The target is a winged helix-turn-helix domain-containing protein from Nocardioides sp.

Target sequence: MPTPARTDLPPAVERAIDILGNRVRVAILRSLVVEGPASRSELSARLNLSASLLQAHLRRLTEFGAITQDPAGTRSDHRKRVYHARRKDVDQLLNALVSAFQQ

Starting minibinder sequence: SLEEEVLAKVDELWALIDEADELGPSEDVDDIIDDMEDFADDVVAIAFKAKEGDKAAKKQLKKDKKRLKKDIKVMKAIVKELQQ

The two are predicted to dock like this:
Amino acid sequence: MPTPARTDLPPAVERAIDILGNRVRVAILRSLVVEGPASRSELSARLNLSASLLQAHLRRLTEFGAITQDPAGTRSDHRKRVYHARRKDVDQLLNALVSAFQQ
Amino acid sequence: SLEEEVLAKVDELWALIDEADELGPSEDVDDIIDDMEDFADDVVAIAFKAKEGDKAAKKQLKKDKKRLKKDIKVMKAIVKELQQ
Repeated sequence: MPTPARTDLPPAVERAIDILGNRVRVAILRSLVVEGPASRSELSARLNLSASLLQAHLRRLTEFGAITQDPAGTRSDHRKRVYHARRKDVDQLLNALVSAFQQ
Repeated sequence: SLEEEVLAKVDELWALIDEADELGPSEDVDDIIDDMEDFADDVVAIAFKAKEGDKAAKKQLKKDKKRLKKDIKVMKAIVKELQQ
């Protein structure tokens, strides 16, 4: 196995690469920012992705804090809740990447 | 592969859940569906660990596949009942 490349980037840049270094995750974030909040089924339709593949990426974006699901509502609403891009966090990820090229 | 079969079953289960949601389940049925959806979400995470070679995840997926088969049967019955 080849040795992984050593890139020793600032932690914020490494987080941005970890989150944005996948086309599906970028497509999800772009859809939520540009086309607005959506449920999992709406995102599946927008992006033409299987529900299970989409859910795997939504879980990772949620764990990173780049998206959130509306916390309001009763238990009966939870499957219909919509995902929102956390715009401040998305902007911070993008700015981290930009800053890597300006130093 | 086992992981692909399991993920296809999750997709099928979630499609049945979406159909049931459009039909307006009772509060009791909604609680059953919430449990199945939470389980299926966990299964997706386990399936991706198994794709990465995690042996414990592969063993767990064999058990999860059995429950998914049962849950799919239950959801088909729920959708049929709601369509009446």

Every structure and outcome we discuss comes from computational prediction, not from measurement.

## Step 1: Positions 34 and 37

Asp34→Leu/Glu37→Phe in the binder leaves predicted binding essentially unchanged. Both helix 2 acids give up salt bridges to the target's Arg79, and position 37 also loses its bridge to Arg40. The new side chains rest against the target's Asp77, Arg40 and His78, while the binder's Asp18 picks up Arg40, perhaps compensating. The starting design remains our reference.

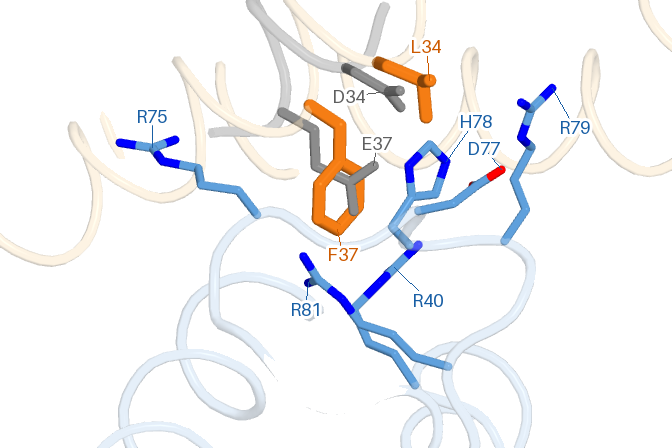
Asp34→Leu/Glu37→Phe near target Arg40, His78 and Arg79, with old side chains in gray, new ones in orange and target residues in blue. Dashes in these pictures mark polar contacts in a single prediction; the text goes by what most predictions agree on, which may be fewer bonds.

## Step 2: Positions 30 and 33

Carrying Asp30→Asn/Ile33→Gly, the binder is predicted to match the reference, which stays. At the start of helix 2, a salt bridge to the target's Arg79 gives way to hydrogen bonding from asparagine. Glycine hardly reaches that arginine, but the binder's Ile17 now leans on it. The charge at position 30 seems dispensable.

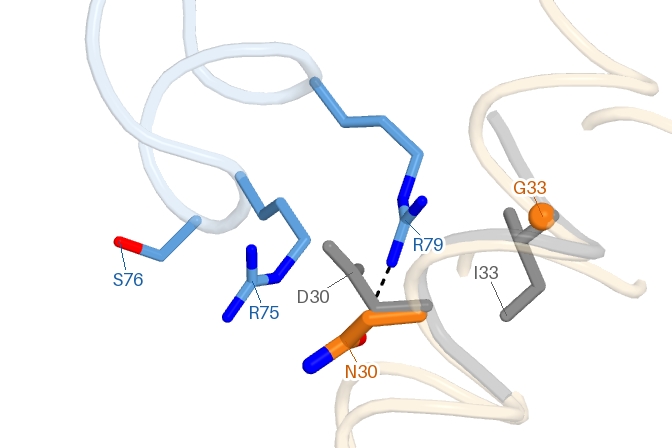
Asp30→Asn/Ile33→Gly beside target Arg75, Ser76 and Arg79.

## Step 3: Positions 14 and 30

The Trp14→Phe/Asp30→Gln variant is a keeper: it is predicted to bind better and becomes the reference. On helix 1, the smaller ring retains the target's Arg40, Ala51 and Gln55 but lets go of Ser52. Gln30 only grazes the target's Arg79, while the binder's Asp18 and Glu22 gain salt bridges to the target's Arg40 and Lys80. Helix 1 may sit more comfortably, though we cannot credit either mutation alone.

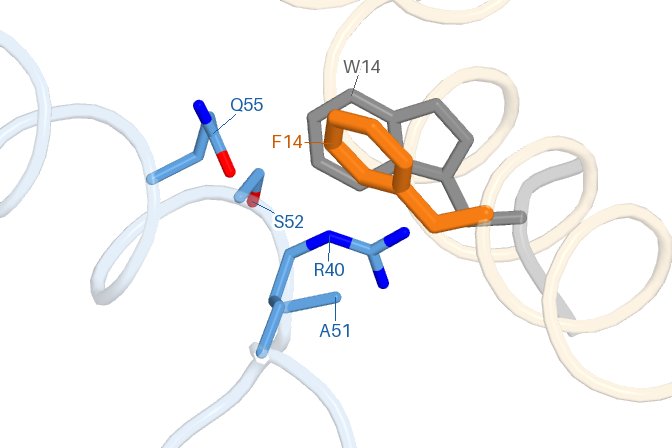
Trp14→Phe among target Arg40, Ala51, Ser52 and Gln55.

## Step 4: Positions 18 and 37

Against the reference, Asp18→Ser/Glu37→Gln underperforms in the prediction, and we drop it. Both acids lose their salt bridges to the target's Arg40, and position 37 also loses Arg81. Ser18 finds no lasting partner, and Gln37 lies against the target's His78. The binder's Asp41 takes up both arginines, but apparently cannot replace the missing charges.

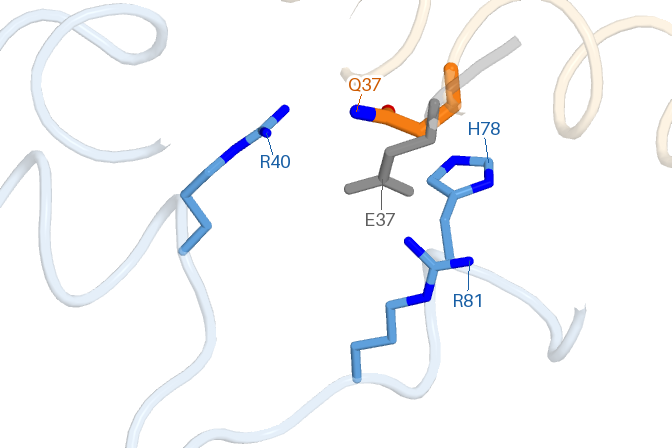
Glu37→Gln with target Arg40, His78 and Arg81.

## Step 5: Positions 17 and 22

Ile17→Leu/Glu22→Lys makes no real difference to modelled binding, so the reference stays. Ile17 only brushes the target's Arg40, and leucine has no stable contact. Reversing the charge at position 22 removes the salt bridge to the target's Lys80, suggesting that this link near the end of helix 1 is optional.

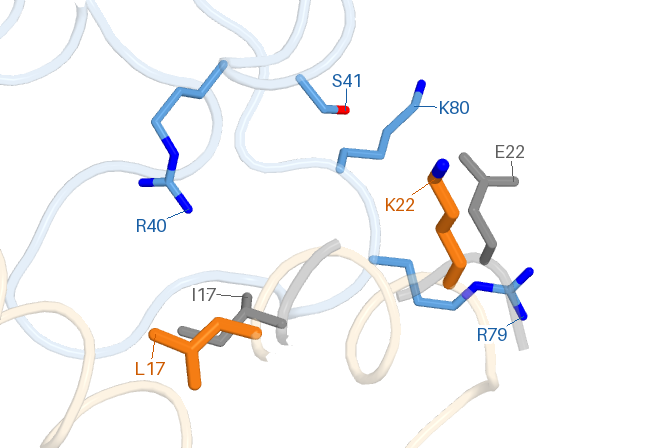
Ile17→Leu/Glu22→Lys near target Arg40, Ser41, Arg79 and Lys80.

## Step 6: Positions 21 and 34

With Asp21→Lys/Asp34→Tyr, the predicted interaction is weaker than the reference's, and we set it aside. Lys21 puts a positive charge close to the target's Arg40. Tyr34 lies against the target's Arg79 and Arg81, without aspartate's salt bridges to Arg75 and Arg81. Since leucine was tolerated at 34, repulsion from the lysine is a plausible cause.

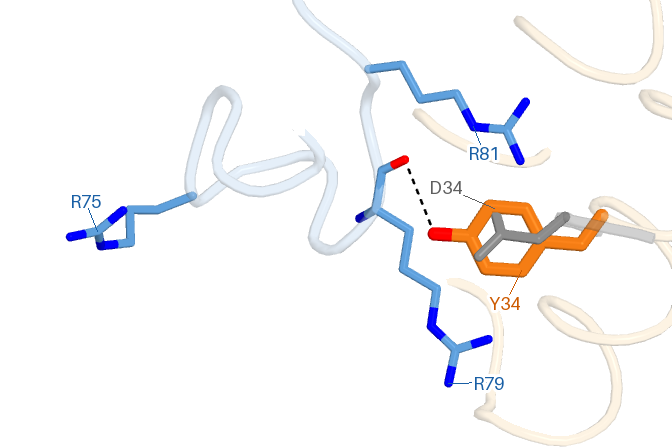
Asp34→Tyr beside target Arg75, Arg79 and Arg81.

## Step 7: Positions 14 and 30

The Phe14→Trp/Gln30→Trp variant is one to drop, with poorer predicted binding. Trp14 touches the same target residues as phenylalanine, and Trp30 adds bulk against the target's His78 and Arg79. The contacts of the binder's Asp18 with target Ser41, and Glu22 with target Lys80, disappear. Both arrived in step 3, which hints that the smaller ring suits helix 1.

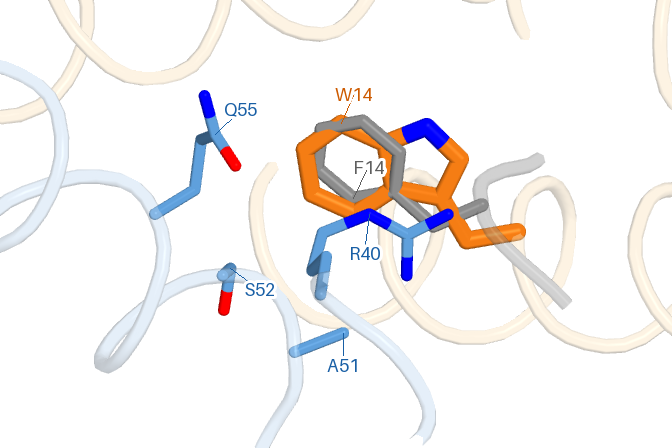
Phe14→Trp among target Arg40, Ala51, Ser52 and Gln55.

## Step 8: Positions 41 and 48

Asp41→Trp/Phe48→Met falls far below the reference in predicted binding and is discarded. Asp41, on helix 2, hydrogen-bonds to the target's Gln55 and pairs with Arg59. Tryptophan does neither, settling against Gln55 and His78, and the binder shifts on the target. Met48 keeps its contact with the target's Ala56, so suspicion falls mainly on position 41.

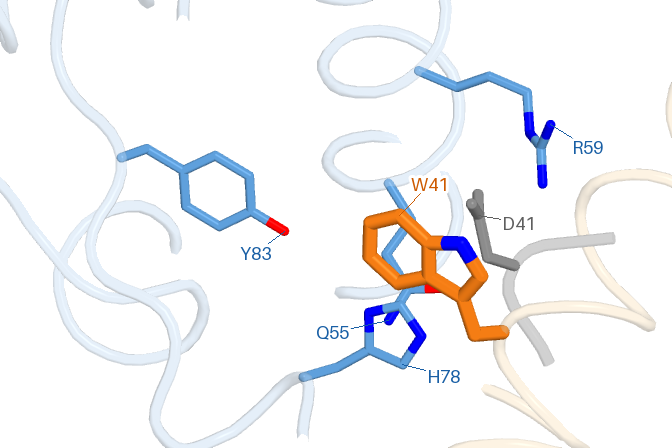
Asp41→Trp with target Gln55, Arg59, His78 and Tyr83.

## Step 9: Positions 7 and 11

Leu7→Arg/Asp11→Glu sharply weakens predicted binding, and the reference stands. On helix 1, Leu7 rests against the target's Ser52, while Asp11 hydrogen-bonds to that serine's side chain and backbone. Arginine scarcely reaches it. Glutamate keeps the bonds and extends to the target's Ser50 and Ala51, but the binder moves and helix 2 loses contacts. The longer acid may satisfy this site only by displacing the rest.

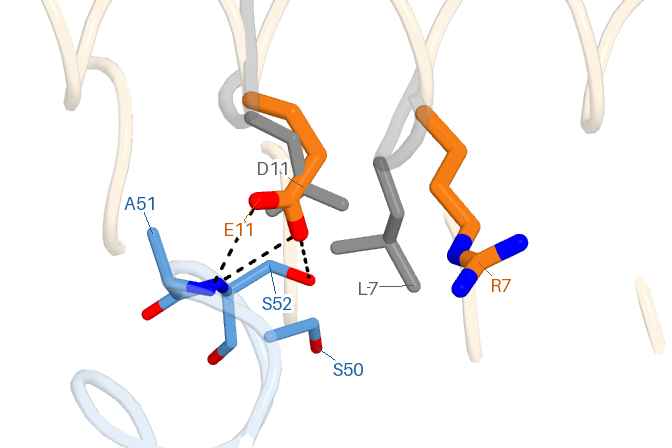
Leu7→Arg/Asp11→Glu beside target Ser50, Ala51 and Ser52.

## Step 10: Positions 11 and 14

Carrying Asp11→Asn/Phe14→Ser, the binder is expected to hold the target less well, so we keep the reference. Asparagine preserves the hydrogen bonds to the target's Ser52, though without the charge. Serine is too small to cover the target's Arg40, Ala51 and Gln55 as the ring does. That lost packing is a likely cost, but the two effects remain entangled.

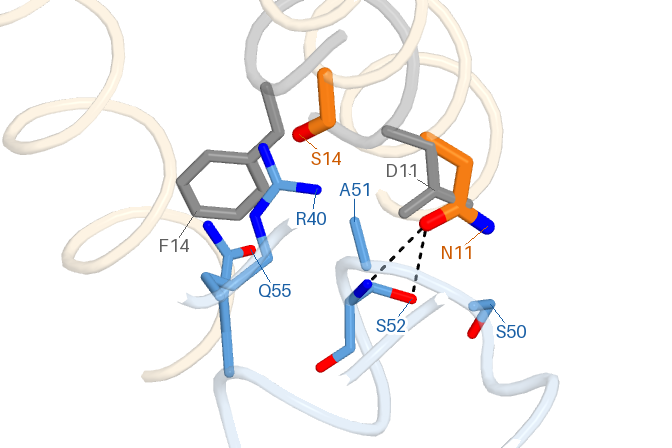
Asp11→Asn/Phe14→Ser with target Arg40, Ala51, Ser52 and Gln55.

## Step 11: Positions 10 and 21

The Val10→Ala/Asp21→Gln variant is predicted to bind better, and we carry it forward as the reference. On helix 1, alanine gives up a marginal contact with the target's Ser52, and position 21 switches from the target's Arg79 to Lys80. These small changes do not readily explain the gain. Both new residues generally favor helices more than the old ones, which may contribute.

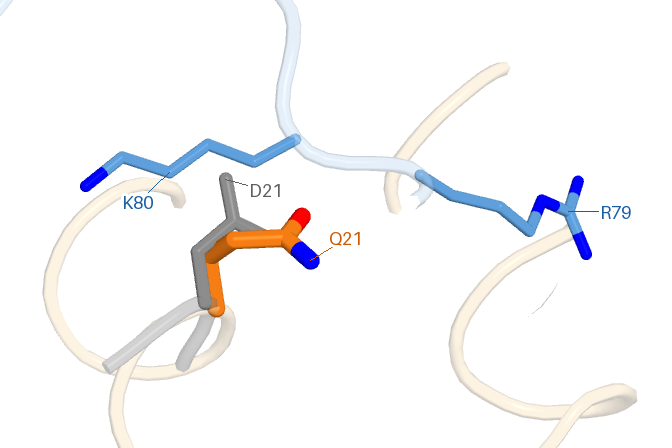
Asp21→Gln near target Arg79 and Lys80.

## Step 12: Positions 34 and 50

Asp34→His/Ala50→Ser comes out level with the reference in the prediction and is not adopted. Histidine gives up salt bridges to the target's Arg79 and Arg81, but hydrogen-bonds to the backbone of the first and leans on the second, apparently a fair exchange. The binder's position 50 has no steady partner either way.

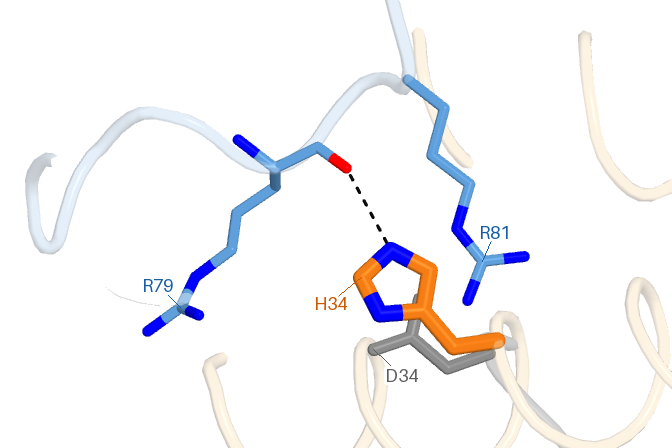
Asp34→His beside target Arg79 and Arg81.

## Step 13: Positions 11 and 31

Asp11→Lys/Asp31→Tyr severely weakens predicted binding, and we discard it. No reliable placement of the binder emerges, so we can reason only from the old contacts. Lysine cannot accept hydrogen bonds from the target's Ser52 as aspartate can, and tyrosine cannot form Asp31's salt bridge to the target's Arg79. Either loss could matter.

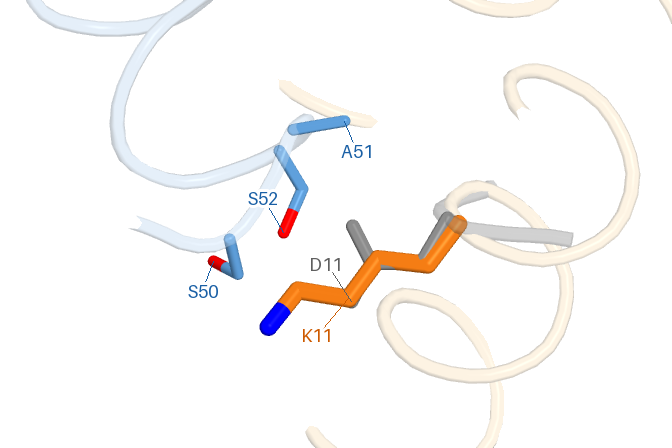
Asp11→Lys near target Ser50, Ala51 and Ser52, with the variant laid onto the reference's pose.

## Step 14: Positions 34 and 51

With Asp34→His/Lys51→Met, the modelled interaction matches that of the reference, which we retain. Histidine now touches the target's Ala72 and Arg81, with no backbone hydrogen bond, so the bond seen in step 12 seems unnecessary. The binder's position 51 stays clear of the target.

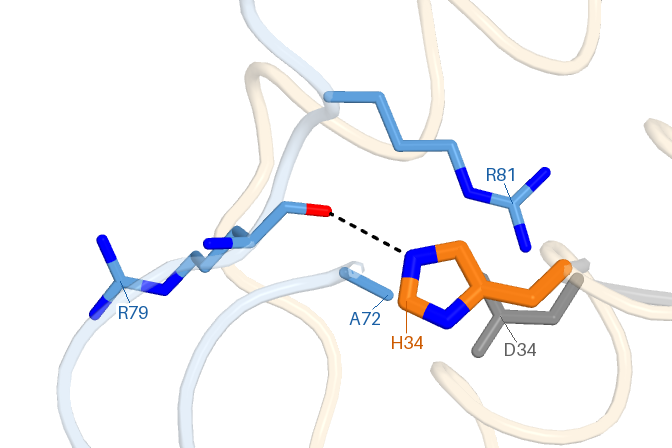
Asp34→His with target Ala72, Arg79 and Arg81.

## Step 15: Positions 34 and 83

The Asp34→His/Gln83→Lys variant brings no predicted gain or loss, and the reference stays. His34 again trades salt bridges for contact with the target's Arg81, while the binder's Glu27 and Gln30 reach the target's His78. Position 83, on helix 3, is outside the interface.

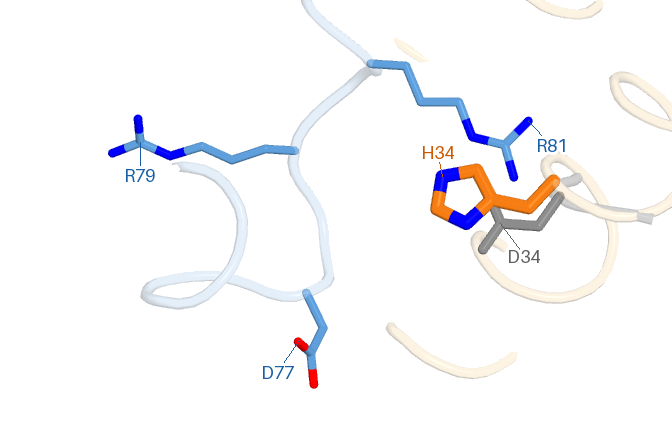
Asp34→His near target Asp77, Arg79 and Arg81.

## Step 16: Positions 8 and 34

Ala8→Ser/Asp34→His ties with the reference in predicted binding and is left behind. Position 8, on helix 1, makes no lasting target contact, and His34 simply rests against the target's Arg81. The binder's Leu7 slips off the target's Ser52 without evident cost.

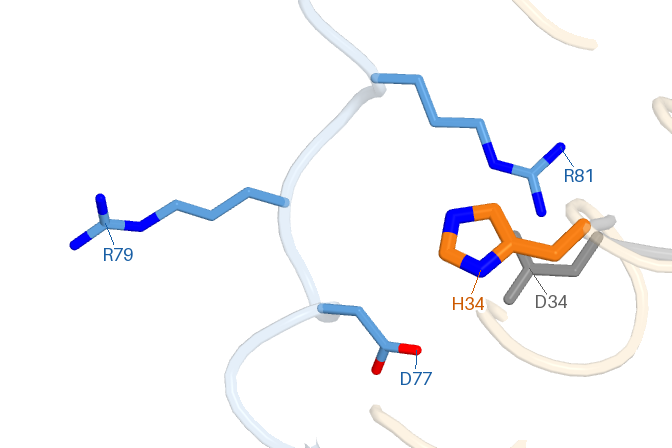
Asp34→His alongside target Asp77, Arg79 and Arg81.

## Step 17: Positions 14 and 37

Phe14→Leu/Glu37→Asp leaves computed binding about where it is, so the reference holds. Leucine keeps only the target's Ala51, and the shorter acid keeps the target's Arg40 but loses Arg81. The binder's Asp18 and Gln21 settle against those arginines, perhaps making up the difference. An aromatic ring at 14 therefore looks optional.

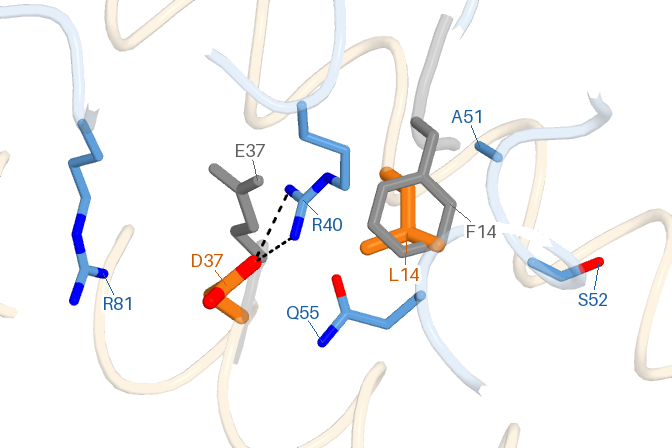
Phe14→Leu/Glu37→Asp with target Arg40, Ala51, Gln55 and Arg81.

## Step 18: Positions 28 and 34

Carrying Asp28→Glu/Asp34→His, the binder is expected to do about as well as the reference, which stays. Neither acid at 28 engages the target. His34 hydrogen-bonds to the backbone of the target's Arg79 and touches Arg81, again seeming an adequate substitute for aspartate.

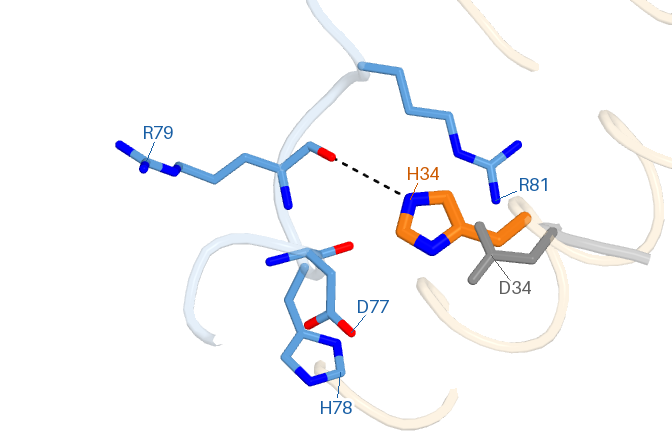
Asp34→His among target Asp77, His78, Arg79 and Arg81.

## What this target wants

The best design comes from step 11 and carries Val10→Ala/Trp14→Phe/Asp21→Gln/Asp30→Gln. Its interface is confidently modelled, and its predicted binding is far better than the starting design's.

Final sequence: SLEEEVLAKADELFALIDEAQELGPSEDVQDIIDDMEDFADDVVAIAFKAKEGDKAAKKQLKKDKKRLKKDIKVMKAIVKELQQ

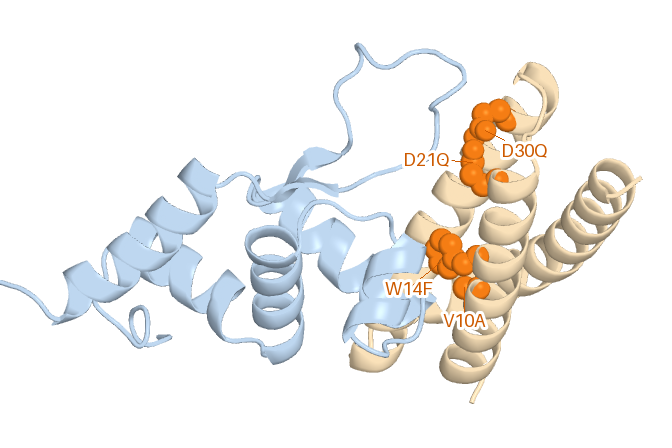
The final complex, with the target pale blue, the binder pale orange and side chains that differ from the start as orange spheres.

The predictions favor an acidic binder face against this arginine-rich surface, with well-fitted contacts along the target's helix from Ala51 to Arg59. They favor the binder's Asp11 at the target's Ser52, and Asp41 at the target's Gln55 and Arg59. Every variant replacing either does worse, although always alongside a second mutation. Binder position 14 seems to want a medium-sized hydrophobic side chain, phenylalanine or leucine, against the target's Ala51. The binder's Val44 and Phe48 supply further nonpolar contact at the target's Ala56.

Near the target's Arg40, the predictions favor keeping an acid at binder position 18 or 37, and the best design has both. Toward the target loop holding Arg79 to Arg81, there is more freedom: neutral glutamines suit binder positions 21 and 30, position 22 tolerates charge reversal, and position 34 accepts histidine.

What they argue against is a long side chain at binder position 11, a tiny one at 14, lysine at 21, a bulky ring at 41, and neutralizing 18 and 37 together.